# Reshaping a minibinder for an alcohol dehydrogenase-like protein

Our target was an alcohol dehydrogenase-like N-terminal domain-containing protein from Entotheonella, or possibly one domain of it: MALLALPEVMSAVRLHGPHDLRVEQVPTPGLPGPGQVLIRVAVTGICGSDLHTYKDARIGEVLVQQPLILGHEFGGVVEGAGPDAYDGHDQPLQPETRVAVDPAQPCHRCPMCEQGHPNLCRRLHFCGNYPDGGSLCQWMIMPARSCFPVPDSFSDDDVALLGTFGSGLTYP

We began with this 69-residue minibinder: QPPTIEFPENFDEDSDRGFFRNDGGKMKFYDFSNGSSIVFTMDDKSRPIKIEDYDGDTLTKTDTYEYEQ

Structure prediction before any mutation:
Amino acid sequence: MALLALPEVMSAVRLHGPHDLRVEQVPTPGLPGPGQVLIRVAVTGICGSDLHTYKDARIGEVLVQQPLILGHEFGGVVEGAGPDAYDGHDQPLQPETRVAVDPAQPCHRCPMCEQGHPNLCRRLHFCGNYPDGGSLCQWMIMPARSCFPVPDSFSDDDVALLGTFGSGLTYP
Amino acid sequence: QPPTIEFPENFDEDSDRGFFRNDGGKMKFYDFSNGSSIVFTMDDKSRPIKIEDYDGDTLTKTDTYEYEQ
Repeated sequence: MALLALPEVMSAVRLHGPHDLRVEQVPTPGLPGPGQVLIRVAVTGICGSDLHTYKDARIGEVLVQQPLILGHEFGGVVEGAGPDAYDGHDQPLQPETRVAVDPAQPCHRCPMCEQGHPNLCRRLHFCGNYPDGGSLCQWMIMPARSCFPVPDSFSDDDVALLGTFGSGLTYP
Repeated sequence: QPPTIEFPENFDEDSDRGFFRNDGGKMKFYDFSNGSSIVFTMDDKSRPIKIEDYDGDTLTKTDTYEYEQ
């Protein structure tokens, strides 16, 4: 397997407190593990929930206690795939595929997930929702099952909007 | 002293959208309400070496940065 030629650090946009967004260096993700892909983030949409987090450094009652990468409406290009990487339509996900990405990451192992209710997962991770880092960065590791290949005719703006429709994304 | 991003105070969260774009060598942020943008040019270690502010298509500010190897 050829190594990916990525820098050791990357730029990300992190919130340090109310109204305190900084463009700074963070470690680049490592290699994707089983069922994961490495994505070069091409586009992130910035919406009202990002603005609320920016203003308050809080999501609901949860304070942002460590620097948080914002962003959750995004897409990009797969630059590496771990073993058994299958997309949201259960098809093999290959490098160089353009994808829209579902920011929700349910555990797939708790009773809620096993009953078909991953939105109620008690171990739910969600990009840009403290403490889970978001998509205002150059590279991310994501579950391959969160990724939905998109046609070449889609603009990056279109791809960012597909991420807004997350759990319901069904593109033939 | 990292660069900062400011979201506009007049951003209408119901109708305005911004975008972040990244192609590996440049990162670009659109301001949602007035067509402003900020463009970061990155070096081979992913560090910003130039930051350009635009009002629409008009370049209004340039900052440059140098890093020791």

The site combined strand edges with hydrophobic side chains. The binder's N-terminal loop ran along target L21 to V23 and reached L51 and Y54. Its first strand paired with target A42, T44 and I46, while arginines formed salt bridges with target E73 and D157.

Every structure and every verdict on binding came from prediction rather than measurement. Each variant was built on the best design so far, the incumbent, and compared with it. All mutations were in the binder.

## M42→S

With M42→S, the complex was predicted to form less readily. In the third strand, methionine had only grazed target S11 and Q138. Serine made a hydrogen bond to S11, but other contacts disappeared, including binder R17's salt bridge with target E73 and binder F7's hydrogen bond to target Y54. Those losses may have outweighed the gain, and we kept methionine.

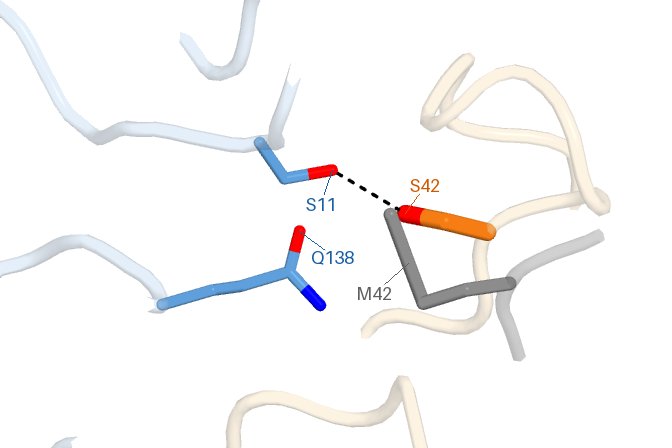
M42→S beside target S11 and Q138, with the old side chain gray, the new one orange and target residues blue. In every panel, a dashed line is a polar contact in that particular model; the text counts only contacts that most of the models share.

## K26→E

K26→E made the binder more potent in the model. Neither lysine nor glutamate at this second-strand position kept up any contact with the target. Reversing the charge might have altered longer-range electrostatics, but the contacts offered no explanation. This variant became the incumbent.

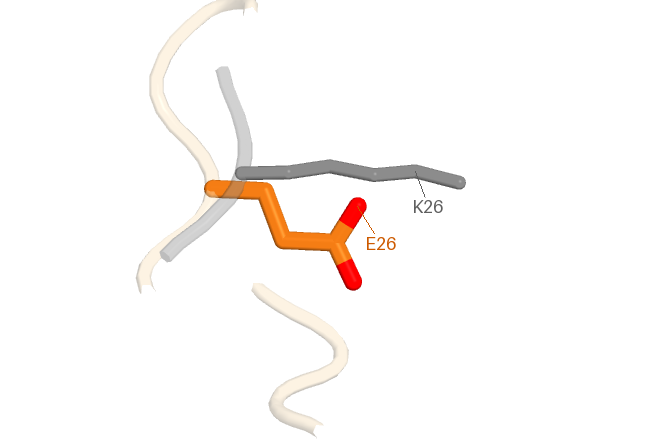
K26→E, with no target residue close enough to be drawn.

## P3→D

For P3→D, the model expected binding to fall sharply. This loop proline had made a backbone hydrogen bond with target V23, and with aspartate the binder could not be placed reliably. Since proline restricts backbone motion, it may have held the loop in shape for pairing. Proline stayed.

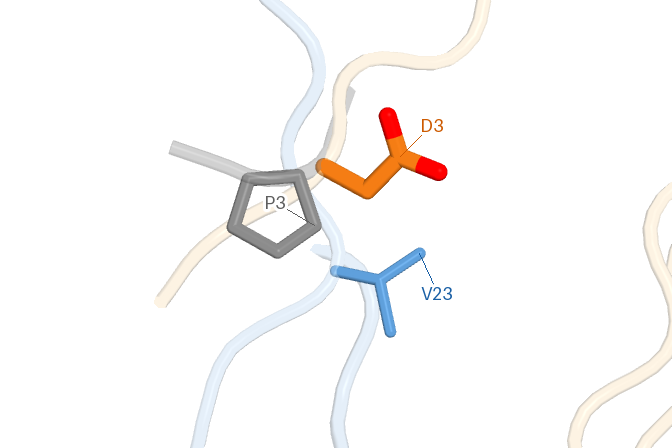
P3→D next to target V23.

## F20→E

F20→E left predicted target engagement far below the incumbent's. In the first strand, phenylalanine had paired its backbone with target T44 and rested its ring against L136. The glutamate variant had no trustworthy docked structure, plausibly because a charge is costly against a hydrophobic surface. We dropped it.

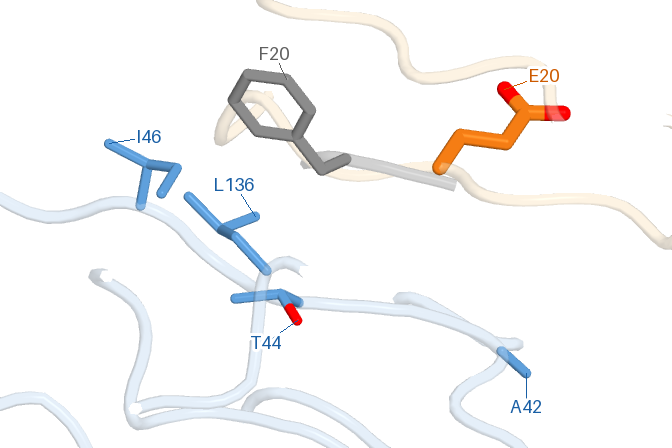
F20→E laid onto the earlier design's pose, with target A42, T44, I46 and L136.

## I5→L

For the I5→L variant, we expected binding on par with the incumbent's. Leucine preserved this loop position's backbone hydrogen bond and side-chain contact with target L21, and also reached V13. A hydrophobic residue of equal size apparently did the same job, so the incumbent stood.

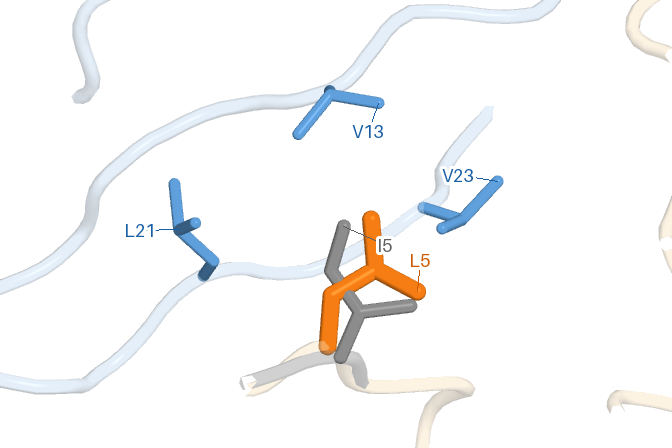
I5→L among target V13, L21 and V23.

## I5→E

With I5→E included, the binder was predicted to underperform the incumbent by a wide margin. Isoleucine had sat snugly against target L21, whereas glutamate left the model unsure where the binder belonged. This patch probably could not compensate a carboxylate for losing its water. We kept isoleucine.

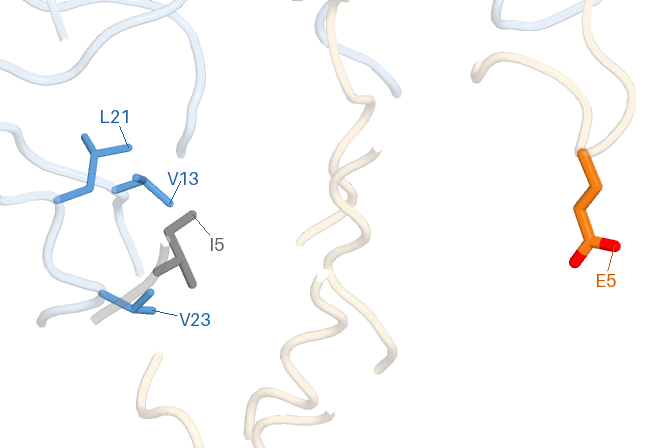
I5→E laid onto the earlier design's pose, with target V13, L21 and V23.

## F7→L

After F7→L, the modelled complex formed far less readily. The loop phenylalanine had spanned target L21, I46, L51 and Y54. Leucine kept the backbone hydrogen bond to Y54 and most of that packing, but no longer reached I46. Binder F29 picked up contact with I46, and binder P48 lost target V23. The pocket seemed to need the larger ring, which we retained.

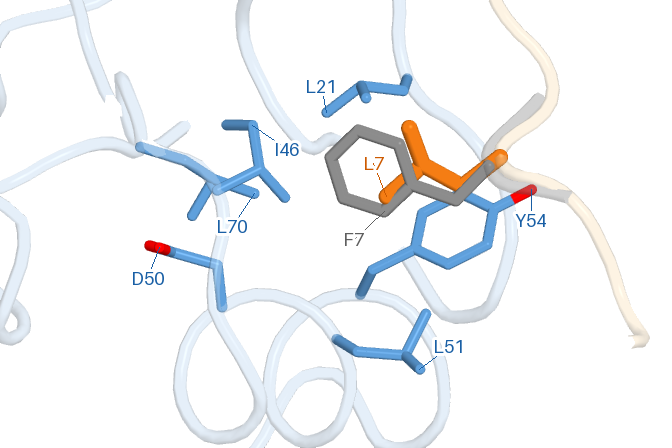
F7→L with target L21, I46, D50, L51, Y54 and L70.

## F29→V/D63→N

F29→V/D63→N rendered the binder more potent by prediction. These positions, in the second and fifth strands, had no lasting contact with the target before or after. The contacts did not account for the gain, and neither mutation was tested alone. Both went into the new incumbent.

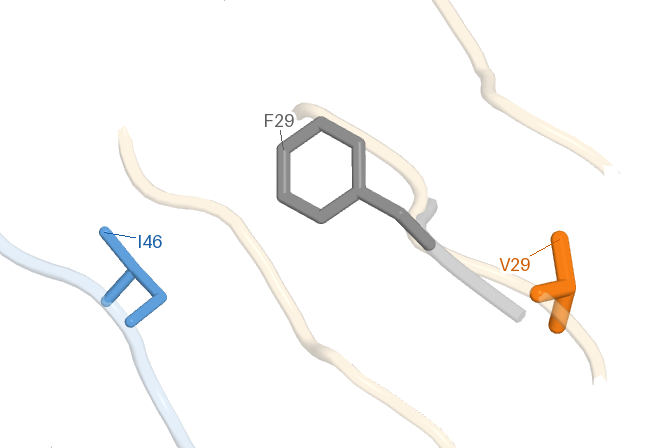
F29→V near target I46.

## F20→L/M27→E

For F20→L/M27→E, computed binding fell steeply. Leucine kept the backbone bond with target T44 and the contact with L136, but lost V13, which phenylalanine touched in this incumbent. In the second strand, methionine had covered target S11, A12 and V13, and glutamate held none of them. Binder G25 also lost its hydrogen bond to target Q138. Uncovering V13 may have mattered, though we could not divide the blame. Neither mutation was kept.

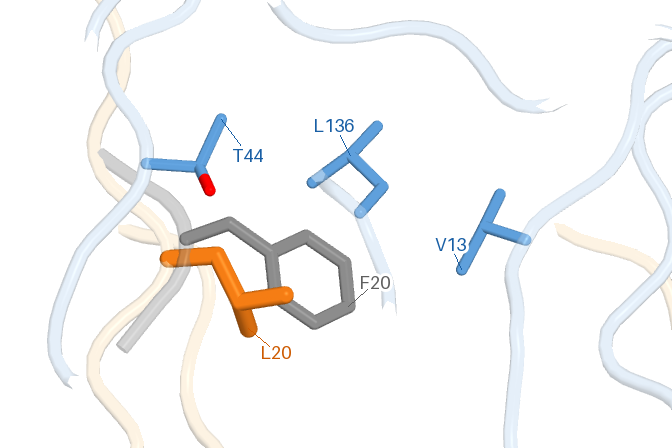
F20→L with target V13, T44 and L136.

## R21→A

The predicted effect of R21→A on target engagement was a large reduction. This first-strand arginine had formed a salt bridge with target D157, while alanine merely brushed A42 and V43. Extra packing elsewhere evidently did not replace the charge pair, so arginine stayed.

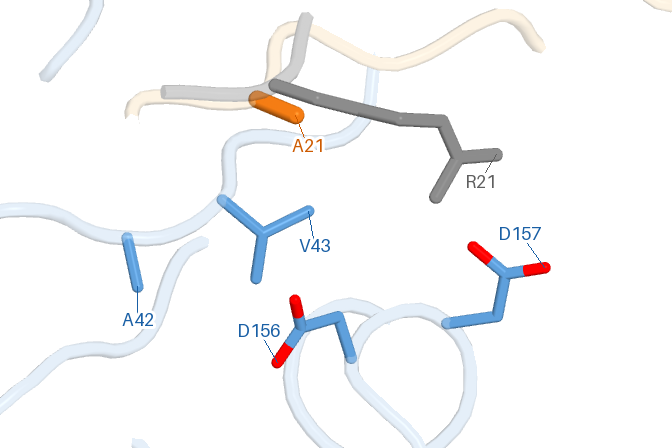
R21→A with target A42, V43, D156 and D157.

## E6→D

We expected the E6→D variant to bind about as well as the incumbent. The loop glutamate had hardly reached target Y54, and the shorter aspartate hydrogen-bonded to it. Such a bond may gain little over bonding to water. The incumbent was unchanged.

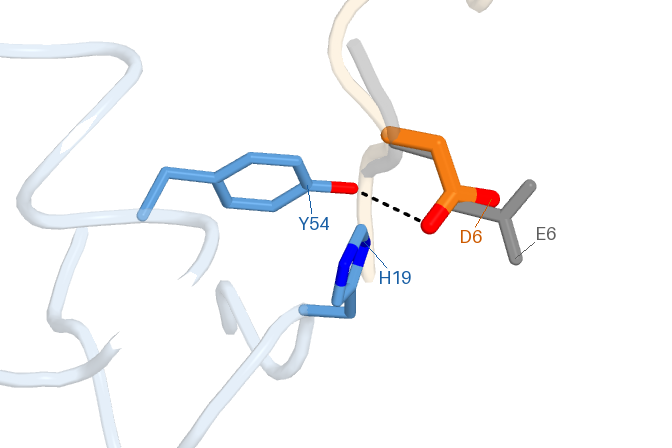
E6→D near target H19 and Y54.

## I5→T

Carrying I5→T, the binder was predicted to trail the incumbent badly. Threonine kept both interactions with target L21 and even touched V23, but binder M27 lost target S11 and A12, and binder G25 lost Q138. Taken with leucine and glutamate, this suggested that position 5 needed hydrophobic bulk, which the smaller, polar threonine lacked. We set it aside.

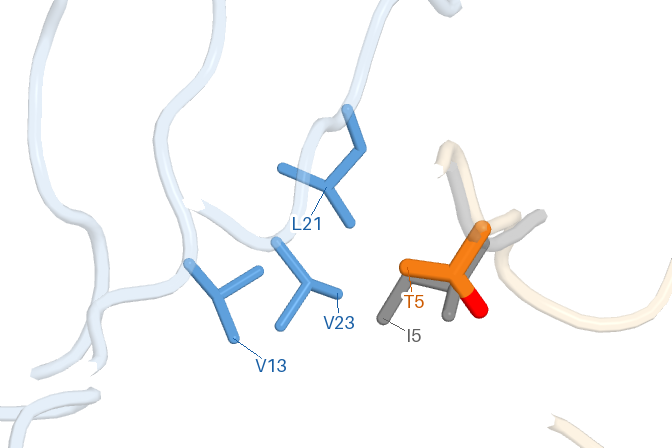
I5→T among target V13, L21 and V23.

## F40→Y

With F40→Y, the complex was expected to form much less readily. In the third strand, tyrosine pressed against target V23, which phenylalanine had only skimmed. However, binder N22 lost its packing with target A42 and its hydrogen bond to the C137 backbone, and binder G25 lost target Q138. The added hydroxyl may have nudged the binder out of position. Phenylalanine remained.

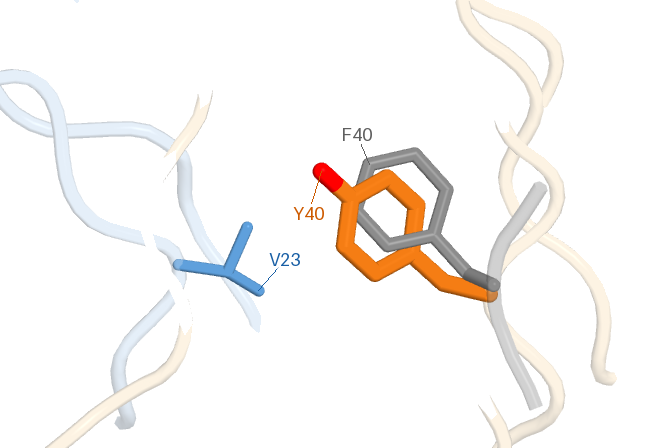
F40→Y beside target V23.

## G18→I/G25→K

G18→I/G25→K made the binder far less potent in the model. In the first strand, isoleucine preserved the backbone bond with target I46 and added side-chain contact there. In the loop, lysine lost glycine's backbone bond to target Q138, while binder M27 slipped off target A12 and V13. Glycine permits close approaches and unusual turns, so either replacement could have been responsible. We kept both glycines.

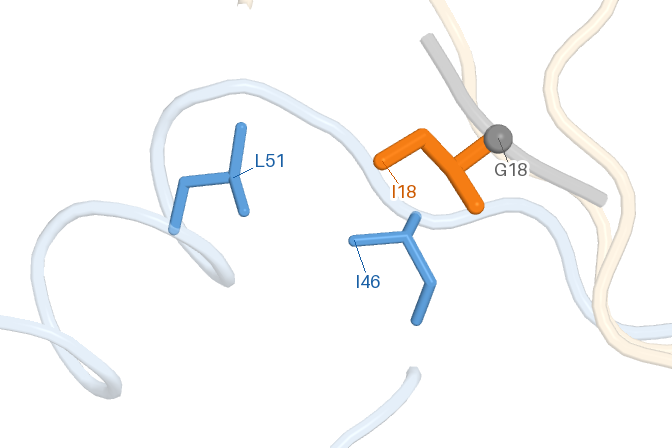
G18→I with target I46 and L51.

## Y30→F

For Y30→F, the model expected binding to rise. This second-strand tyrosine had contacted only target I46, whereas phenylalanine reached V13, I46 and L136. Binder F20 and F40 also gained packing with target T44 and V23, respectively, although binder T4 lost target R22. Removing the hydroxyl probably let the ring settle into a hydrophobic patch. The mutation was carried forward.

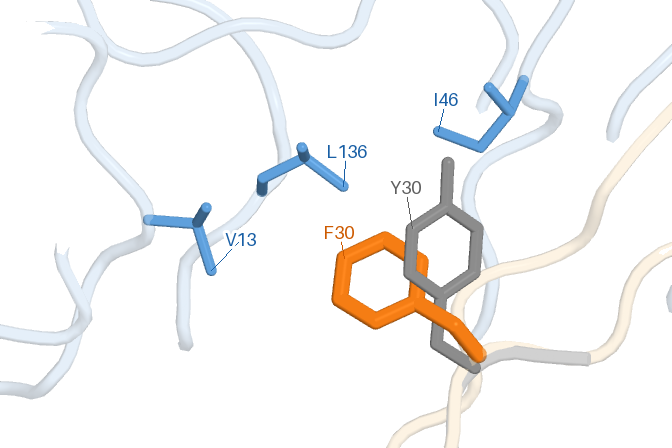
Y30→F among target V13, I46 and L136.

## The final design

The best design carried K26→E/F29→V/Y30→F/D63→N, and its predicted binding was far better than the starting design's, with a confidently modelled interface.

Its sequence was: QPPTIEFPENFDEDSDRGFFRNDGGEMKVFDFSNGSSIVFTMDDKSRPIKIEDYDGDTLTKTNTYEYEQ

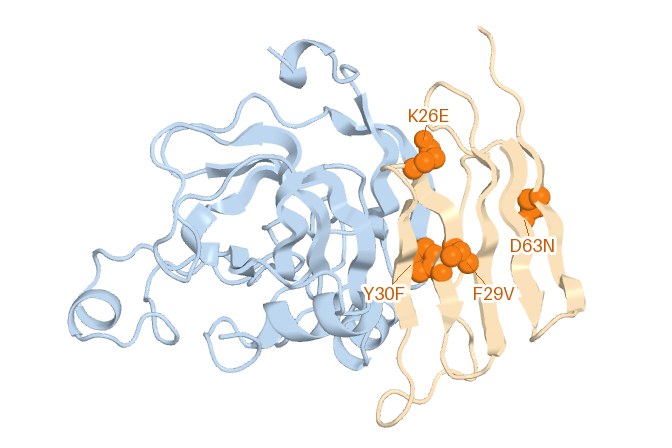
The whole final complex, with the target pale blue, the binder pale orange and side chains that differ from the start as orange spheres.

## What this target wanted

The predictions favored hydrophobic side chains arranged around backbone pairing. Binder positions 3 and 5 paired with target V23 and L21, while 18, 20 and 22 paired with target I46, T44 and A42. Position 3 preferred proline to aspartate, position 5 accepted isoleucine or leucine, and position 7 preferred phenylalanine for the pocket of target L21, I46, L51 and Y54. Binder F20, M27 and F30 covered the patch around target V13 and L136, and binder R21 supplied a positive charge for target D157.

The predictions argued against acids at binder positions 3, 5 and 20, threonine at 5, smaller residues at 7, 21 and 42, and tyrosine at 30 or 40. They also favored keeping binder G18, G25 and M27, though these were changed only in double mutations. An extra hydrogen bond or contact did not guarantee better predicted binding, and some gains arose at positions that made no lasting contact with the target.